Nanobody design against a DUF2807 domain-containing protein from Bacteroidota

Target sequence: MRKQLYLFATLLVILSGCSKENELKKSVMIYDPEFIDLPVYSEWGYNTFGAYYDREVFISDDITVPAKVVVSDGAMSFVLNGHKGAYYYYDESNRMNLTLRLPGFTPDSYSDMIILNDTVFDLTNPDCQVVVESAGNPINTFSIISGAFQFKRAQNLLVDKQQVEVILSGYFELKALINGQPVTISDGRFDVGIGPDNFYIY

Starting nanobody, numbered sequentially along the chain: QVQLVESGGGLVQPGGSLRLSCAASGFTFSNAVMNWYRQVPGQGLEWVTSILRKGSALYADSVKGRFTVSRDNPKSTVSLQMNSLKPEDTGVYYCMAIDTDLGLDRHWGQGTQVTVSS

Backbone model:
Amino acid sequence: MRKQLYLFATLLVILSGCSKENELKKSVMIYDPEFIDLPVYSEWGYNTFGAYYDREVFISDDITVPAKVVVSDGAMSFVLNGHKGAYYYYDESNRMNLTLRLPGFTPDSYSDMIILNDTVFDLTNPDCQVVVESAGNPINTFSIISGAFQFKRAQNLLVDKQQVEVILSGYFELKALINGQPVTISDGRFDVGIGPDNFYIY
Amino acid sequence: QVQLVESGGGLVQPGGSLRLSCAASGFTFSNAVMNWYRQVPGQGLEWVTSILRKGSALYADSVKGRFTVSRDNPKSTVSLQMNSLKPEDTGVYYCMAIDTDLGLDRHWGQGTQVTVSS
């Protein structure tokens, strides 16, 4: 039993008290020194994500938790909610969502997200679907050339010995055609908490 | 005391089948996410499949359509049916449990050797 691993998990639990739970639900944006426009990759539940969308960024804001899970129609959807552009302030035309949809996979609660630990999805596989929304509308001419979506880590967050969230952390990248034009989403990373408030079953 | 004991490994020809089993004790099996990993010679641990308490499962791309994971909660066992085996499936297969209710991180078995060779 590794005390160092339990110490890190215990530290996260201690920081997630009632008042601190509200603070931890907000983003903690720490920029990556190697990718200065993107958040650092972390496994601490900072509620951030970022990627390059061609020459622009696709990035989480600091107002809300930038992810959710939706289970409907016999599938799970993992949704990253963000914006295109390095400096956003209340511009709905720049809103962008990226969804990984897994048909045939139907978790029953947010605690089941622990299953994603150490998983990698080939985005060209027909058992995966990727949906991109821009300004609230799906991009109908979006097709995947290549890509992967990795859940490098899934971890329980405990507060007072009670599970509060599953922290999902990982990487993503893809190449796609939008209206016949190649688009690259590169160097994608995320670190988000999934709990009762952002897990939906319909 | 948590224990996971794998069985059912062996030597099989390409195209053959094996069924692995993992017997669990010392925790509430019905609350756990159960996993299979493999150690391929010359490579690190590779995730193979995972199964939720109610039977919904995920598979690595390399084994989809060939492997089927199942669980028997009353008997505290998880099984891996491996069909159409290939030489690249050779490795030590480990059962791993994650208990979502108790904050335990992971529990590993000792592994069972699978060898696919003509």
């Amino acid at each position: 039993m590794r005390k160092q691993l339990y110490l890190f998990a215990t530290l996260l639990v201690i920081l997630s008290g009632c008042s601190k739970e509200n603070e931890l639900k907000k983003s903690v944006m720490i920029y990556d020194p190697e990718f200065i426009d993107l958040p650092v990759y972390s496994e601490w539940g900072y509620n951030t994500f970022g990627a390059y969308y061609d020459r622009e960024v696709f990035i989480s804001d600091d107002i809300t938790v930038p992810a959710k899970v939706v289970v409907s129609d016999g599938a799970m959807s993992f949704v990253l909610n963000g914006h295109k552009g390095a400096y956003y302030y209340y511009d709905e035309s720049n809103r962008m969502n990226l969804t990984l949809r897994l048909p045939g996979f139907t978790p029953d609660s947010y605690s089941d997200m622990i299953i994603l630990n150490d998983t990698v999805f080939d985005l060209t596989n027909p058992d995966c679907q990727v949906v991109v929304e821009s300004a609230g509308n799906p991009i109908n001419t979006f097709s995947i050339i290549s890509g992967a979506f990795q859940f490098k880590r899934a971890q329980n967050l405990l507060v007072d010995k009670q599970q509060v969230e599953v922290i999902l952390s990982g990487y993503f990248e893809l190449k796609a055609l939008i209206n016949g034009q190649p688009v690259t989403i590169s160097d994608g990373r995320f670190d988000v908490g999934i709990g009762p408030d952002n897990f939906y079953i319909y | 005391q948590v224990q996971l004991v794998e069985s059912g490994g062996g030597l099989v020809q390409p195209g053959g089948s094996l069924r692995l089993s993992c017997a669990a004790s010392g925790f509430t099996f019905s609350n756990a996410v159960m996993n299979w990993y493999r150690q391929v010679p010359g490579q690190g641990l590779e995730w193979v499949t995972s199964i939720l308490r109610k039977g919904s499962a995920l598979y690595a791309d390399s084994v989809k359509g060939r492997f089927t994971v199942s669980r028997d909660n009353p008997k505290s066992t998880v099984s891996l049916q491996m069909n159409s085996l290939k030489p690249e499936d050779t490795g030590v297969y480990y059962c791993m449990a994650i208990d979502t209710d108790l904050g335990l991180d992971r529990h590993w078995g000792q592994g069972t050797q699978v060898t696919v060779s003509s």

All structures and effects on binding here were computed, not measured, and reflect how a structure prediction model judged each interface.

1. The first candidate was L58V+G103H+R106H. Binder Leu58 lay against target Phe105 and Ile115, Gly103 grazed target Leu158, and Arg106 hydrogen-bonded to target Asn117 near target Arg153. The candidate came out behind the starting design in the prediction and had no reliable pose. Valine may have been too short for the hydrophobic patch, though no mutation could be singled out.

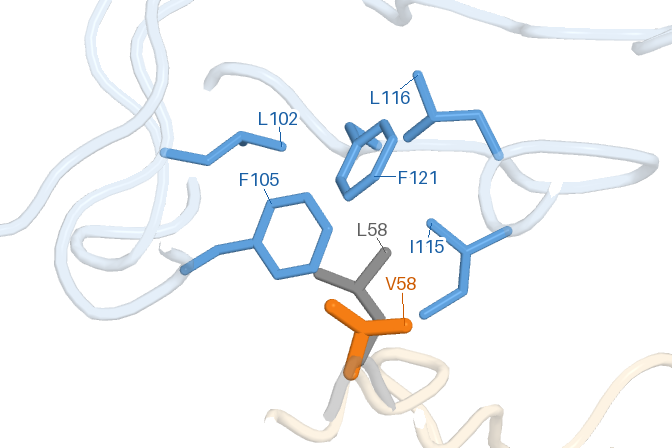
L58V near target Phe105, Ile115 and Phe121, with the old side chain gray, the new one orange and target residues blue. Each close-up shows one of several predicted models, with close polar atoms joined by dashes; the text follows the consensus of the predictions, so the two can differ.

2. R106Y alone replaced the arginine beside target Asn117 and Arg153. It was predicted to be helpful and became the running best. Tyrosine only brushed target Asn117 and Ala154, so relief of the repulsion between two positive charges probably outweighed the lost hydrogen bond.

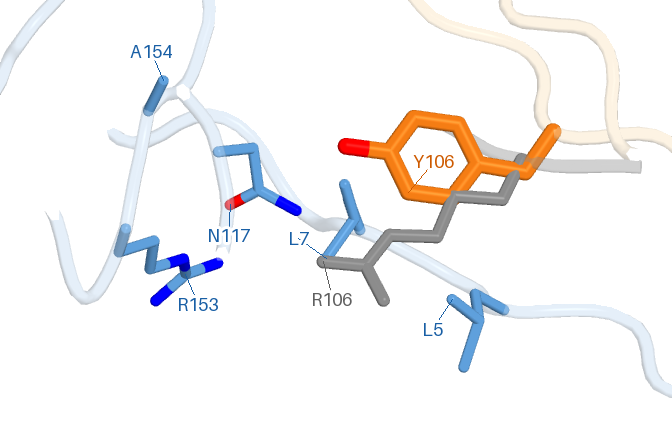
R106Y beside target Asn117, Arg153 and Ala154.

3. L58Y changed the CDR2 leucine nestled against target Phe105, Ile115 and Phe121. The prediction put it far behind, and the binder could not be placed with confidence. This nonpolar site may not accommodate a larger ring tipped with a hydroxyl.

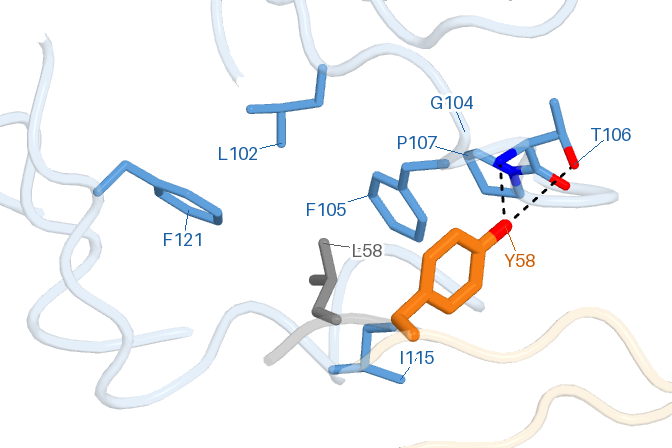
L58Y among target Phe105, Ile115 and Phe121.

4. K54Y+G103Q+Y106V replaced a lysine salt-bridged to target Asp108, a glycine grazing target Asn156 and Leu158, and the tyrosine by target Asn117 and Ala154. The combination was predicted to be very harmful. No dependable pose emerged to show why.

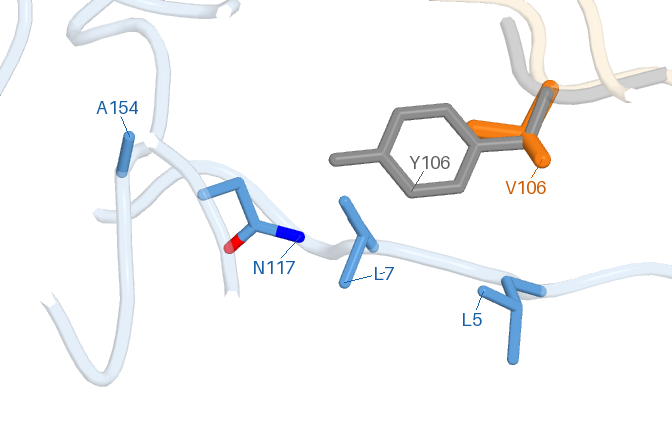
Y106V near target Asn117 and Ala154.

5. Next came V33L+L52Y+Y106S. Binder Val33 rested on target Ile115, Leu52 on target Phe105, Pro107, Asp112 and Ile115, and Tyr106 lightly on target Asn117 and Ala154. This candidate fell far behind in the prediction and lacked a convincing pose. Enlarging two residues already against the target may have crowded the interface.

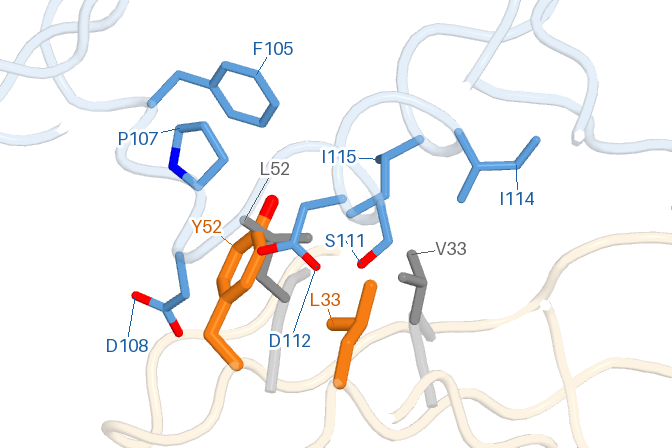
L52Y and V33L with target Phe105, Pro107, Asp112 and Ile115.

6. D101K+G103N+D105P altered CDR3, where neither aspartate had a lasting contact and Gly103 skimmed target Asn156 and Leu158. It came out ahead in the prediction and was carried forward. Lys101 just reached target Ser111, Asn103 settled against target Leu158, and Pro105 had no steady partner. Binder Thr100 gained packing with target Ile114 and a backbone hydrogen bond to target Gln163. A less negative loop plausibly suited the acidic surface nearby, and proline may have stiffened it.

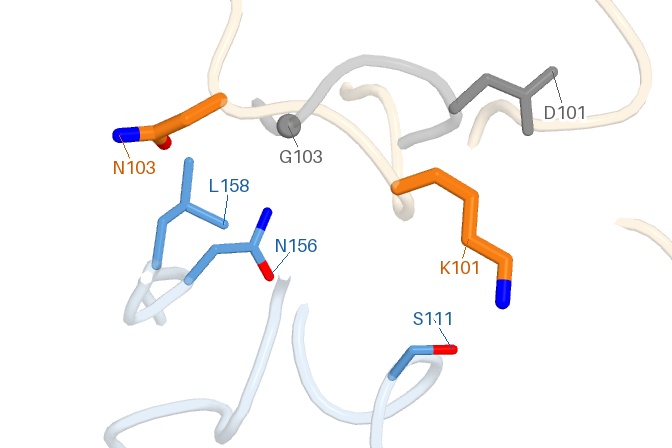
G103N and D101K with target Ser111, Asn156 and Leu158.

7. R53F+S56G+Y106M removed an arginine paired with target Asp112, a serine that touched target Phe105 and hydrogen-bonded to the target Thr106 backbone, and the tyrosine near target Asn117 and Ala154. The set was predicted to be strongly harmful, with no trustworthy pose. Losing both polar anchors in CDR2 was a likely cause.

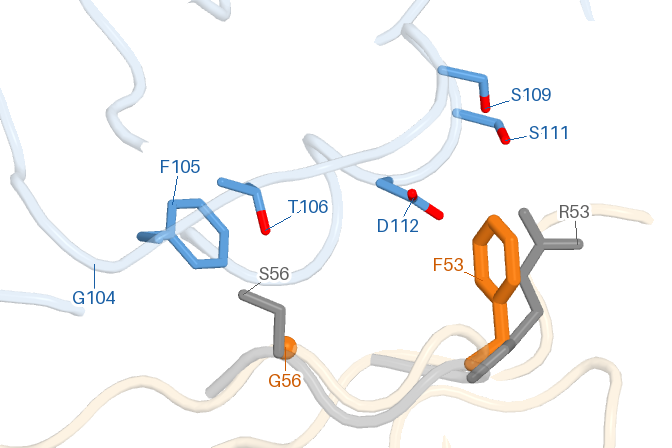
R53F and S56G near target Phe105, Thr106 and Asp112.

8. In I98L+L102N+Y106E, the isoleucine had packed against target Ile114, while the leucine had only brushed target Asn156 and the tyrosine target Asn117 and Ala154. Predicted to be helpful, this candidate became the running best. Leu98 only grazed target Ile114, and the other new residues had no steady contacts. The pose shifted: binder Arg53 gained a salt bridge to target Asp108, Ser56 a hydrogen bond to target Thr106, and Thr100 packing with target Ser111. These gains may have outweighed binder Val33 and Ser50 leaving target Ile115, and Tyr37 losing its bond to target Asp118.

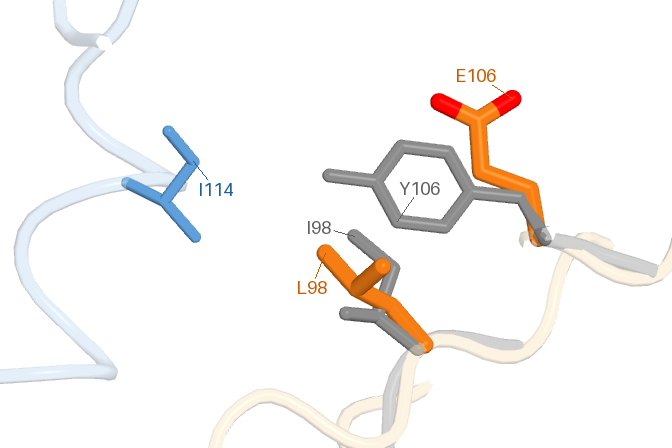
Y106E and I98L with target Ile114.

9. L104F changed a CDR3 leucine with no persistent target contact. It came out far behind in the prediction. Phenylalanine found no partner either, but the binder moved, regaining packing on target Ile115 while losing polar links from its Arg53, Ser56 and Thr100 to target Asp108, Thr106 and Asp112, respectively. The effect was presumably indirect, perhaps through loop shape.

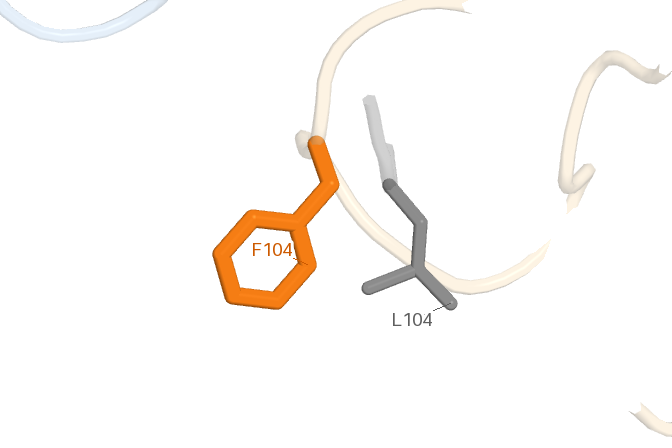
L104F, with no target residue close enough to draw.

10. L52F replaced the leucine lying on target Phe105 and Pro107. The mutation was predicted to be very harmful. The ring kept those contacts and added target Thr106 and Ile115, but the pose shifted. Binder Ser56 left target Phe105 and exchanged its bond to the target Thr106 backbone for one to target Gly104. The extra bulk seemed to disturb a neighbouring anchor.

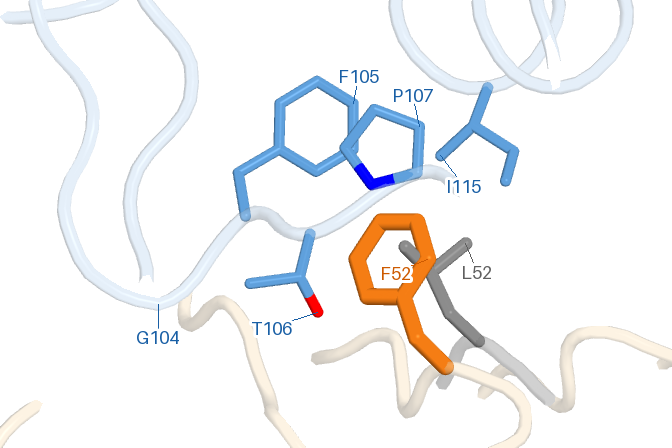
L52F among target Phe105, Thr106, Pro107 and Ile115.

11. K101E+N103G+P105I followed. Binder Lys101 by now formed a salt bridge with target Asp108 and lay against target Ser109, Asn103 hydrogen-bonded to target Asn156, and Pro105 had no steady partner. The prediction placed the candidate far behind. None of the new residues held a contact, and in the altered pose binder Arg53 also lost target Asp108. Charge reversal near that aspartate probably contributed, as might a looser loop.

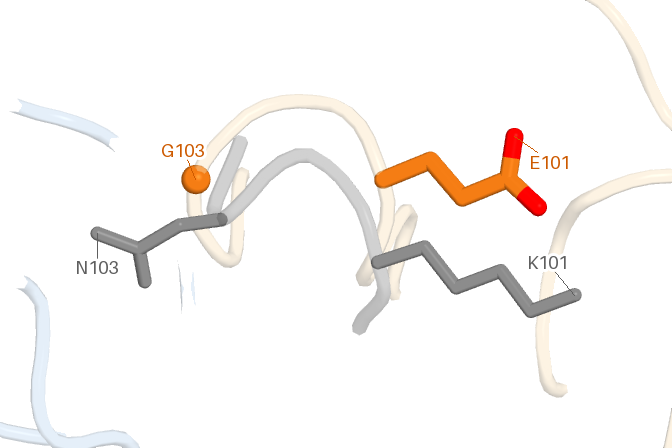
K101E and N103G, with no target residue within drawing range.

12. A32Y changed a CDR1 alanine that made no lasting contact with the target. It came out ahead in the prediction and became the running best. Tyrosine made none either, so the contacts did not explain the gain.

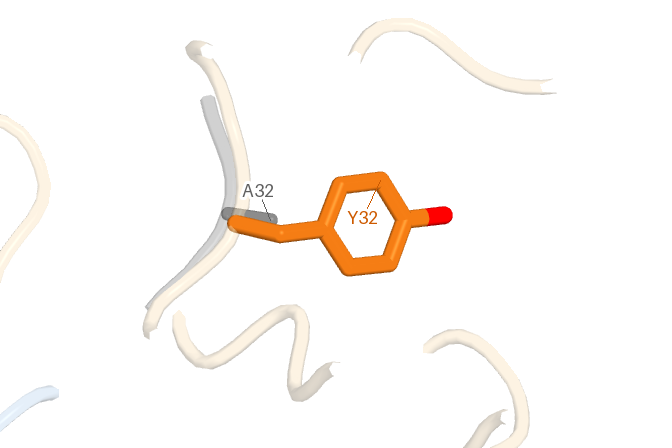
A32Y, with no target residue near enough to show.

13. S50Y+R53K+S56R replaced a serine skimming target Ile115, the arginine bridging target Asp108 and Asp112, and the serine bonded to both backbone and side chain of target Thr106. Together they were predicted to be highly harmful, and the pose was uncertain. Large residues in place of two serines may have disrupted the close fit of CDR2.

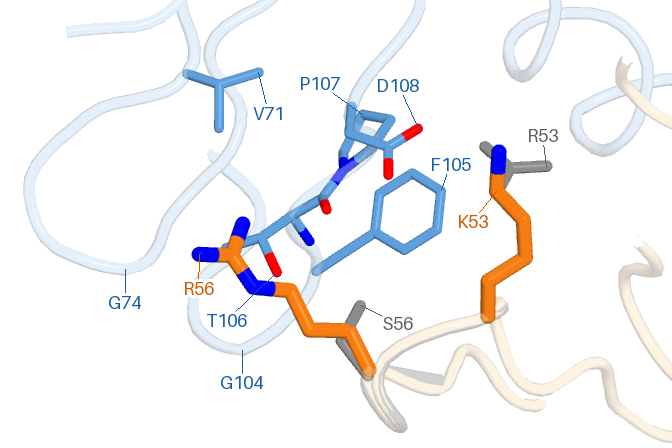
S56R and R53K near target Phe105, Thr106 and Asp108.

14. R53K alone exchanged the arginine paired with target Asp108 and Asp112. It came out behind in the prediction. Lysine kept neither salt bridge and merely grazed target Asp108. Positive charge alone was apparently insufficient, perhaps because arginine's broad guanidinium group can span two carboxylates.

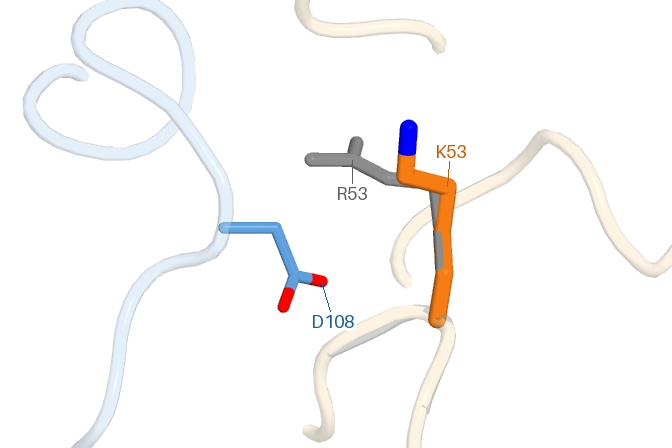
R53K beside target Asp108.

15. L98Y+K101Y+N103L changed a leucine brushing target Ile114, the lysine engaging target Asp108 and Ser109, and an asparagine lightly touching target Asn156 and Leu158. This candidate was predicted to be harmful. Tyr98 packed against target Phe8 and Ile114, and Leu103 against target Asn156 and Gln163, while Tyr101 just reached target Ser111 and Gln163. The added packing may not have repaid the lost salt bridge.

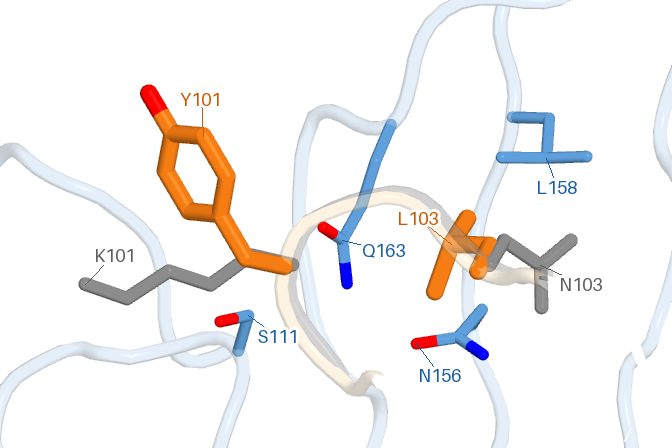
K101Y and N103L with target Ser111, Asn156, Leu158 and Gln163.

16. L52T+S56N+L58F replaced the leucine on target Phe105 and Pro107, the serine bonded to target Thr106, and the leucine on target Phe105 and Phe121. It finished far behind in the prediction. Thr52 and Asn56 hydrogen-bonded to target Asp108, Asn56 still held the target Thr106 backbone, and Phe58 kept leucine's partners. However, the binder shifted, separating its Trp47, Arg53 and Asp61 from target Thr119, Asp108 and Asp122, respectively. The new polar residues may have competed with the arginine.

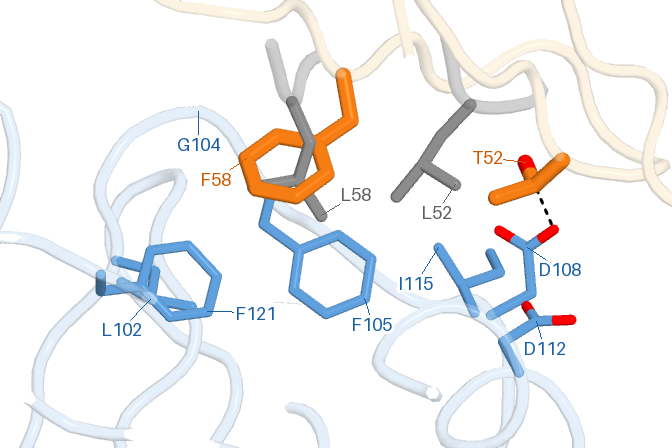
L58F and L52T with target Phe105, Asp108 and Phe121.

17. K54A trimmed a lysine that now only grazed target Asp108. It was predicted to be harmless but no improvement, and the running best was kept. Alanine had no steady contact, suggesting that the lysine contributed little in this pose.

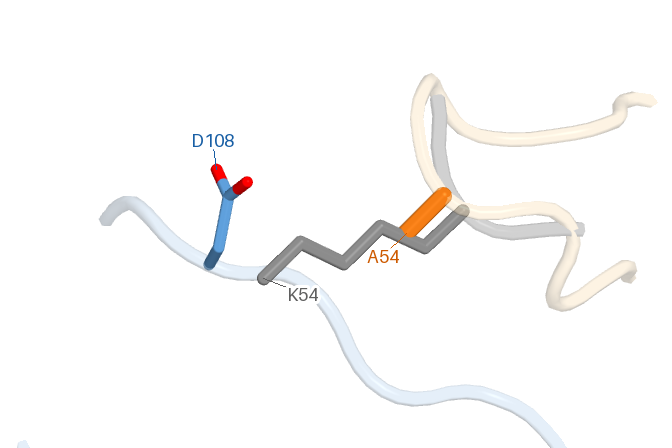
K54A beside target Asp108.

The best design was candidate 12, carrying A32Y+I98L+D101K+L102N+G103N+D105P+R106E relative to the start. It came out far ahead of the starting nanobody in the prediction, with a confidently modelled interface.

Final sequence: QVQLVESGGGLVQPGGSLRLSCAASGFTFSNYVMNWYRQVPGQGLEWVTSILRKGSALYADSVKGRFTVSRDNPKSTVSLQMNSLKPEDTGVYYCMALDTKNNLPEHWGQGTQVTVSS

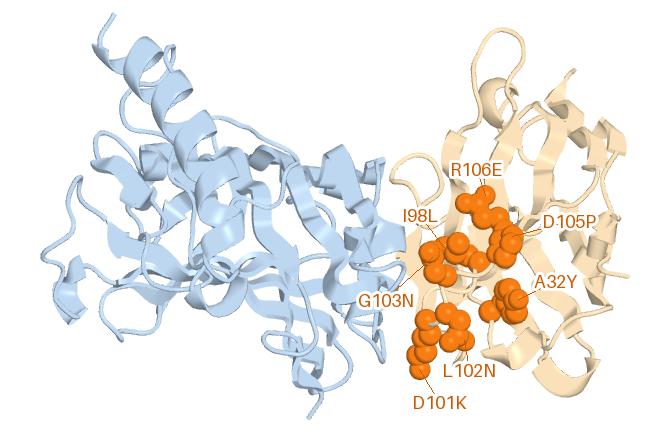
The final complex, with the target pale blue, the binder pale orange and side chains that differ from the start as orange spheres.

The predictions favored a closely fitted CDR2: leucines at binder positions 52 and 58 on target Phe105, Pro107 and Phe121, a small Ser56 bonded to target Thr106, and arginine rather than lysine at 53 to span target Asp108 and Asp112. In CDR3 they favored Thr100 against target Ser111, Asp112 and Ile114, and a positive Lys101 by target Asp108, although position 101 was never changed alone. Binder Val33, Trp47, Asp61 and Lys64 completed the interface on target Ile115, Thr119, Asp122 and Asp127, respectively. Binder Tyr32 was favored for unclear reasons, and position 54 tolerated alanine. The predictions argued against aromatic rings at binder positions 52, 58 and 104, arginine at 106 near target Arg153, and extra packing gained at the cost of the polar anchors.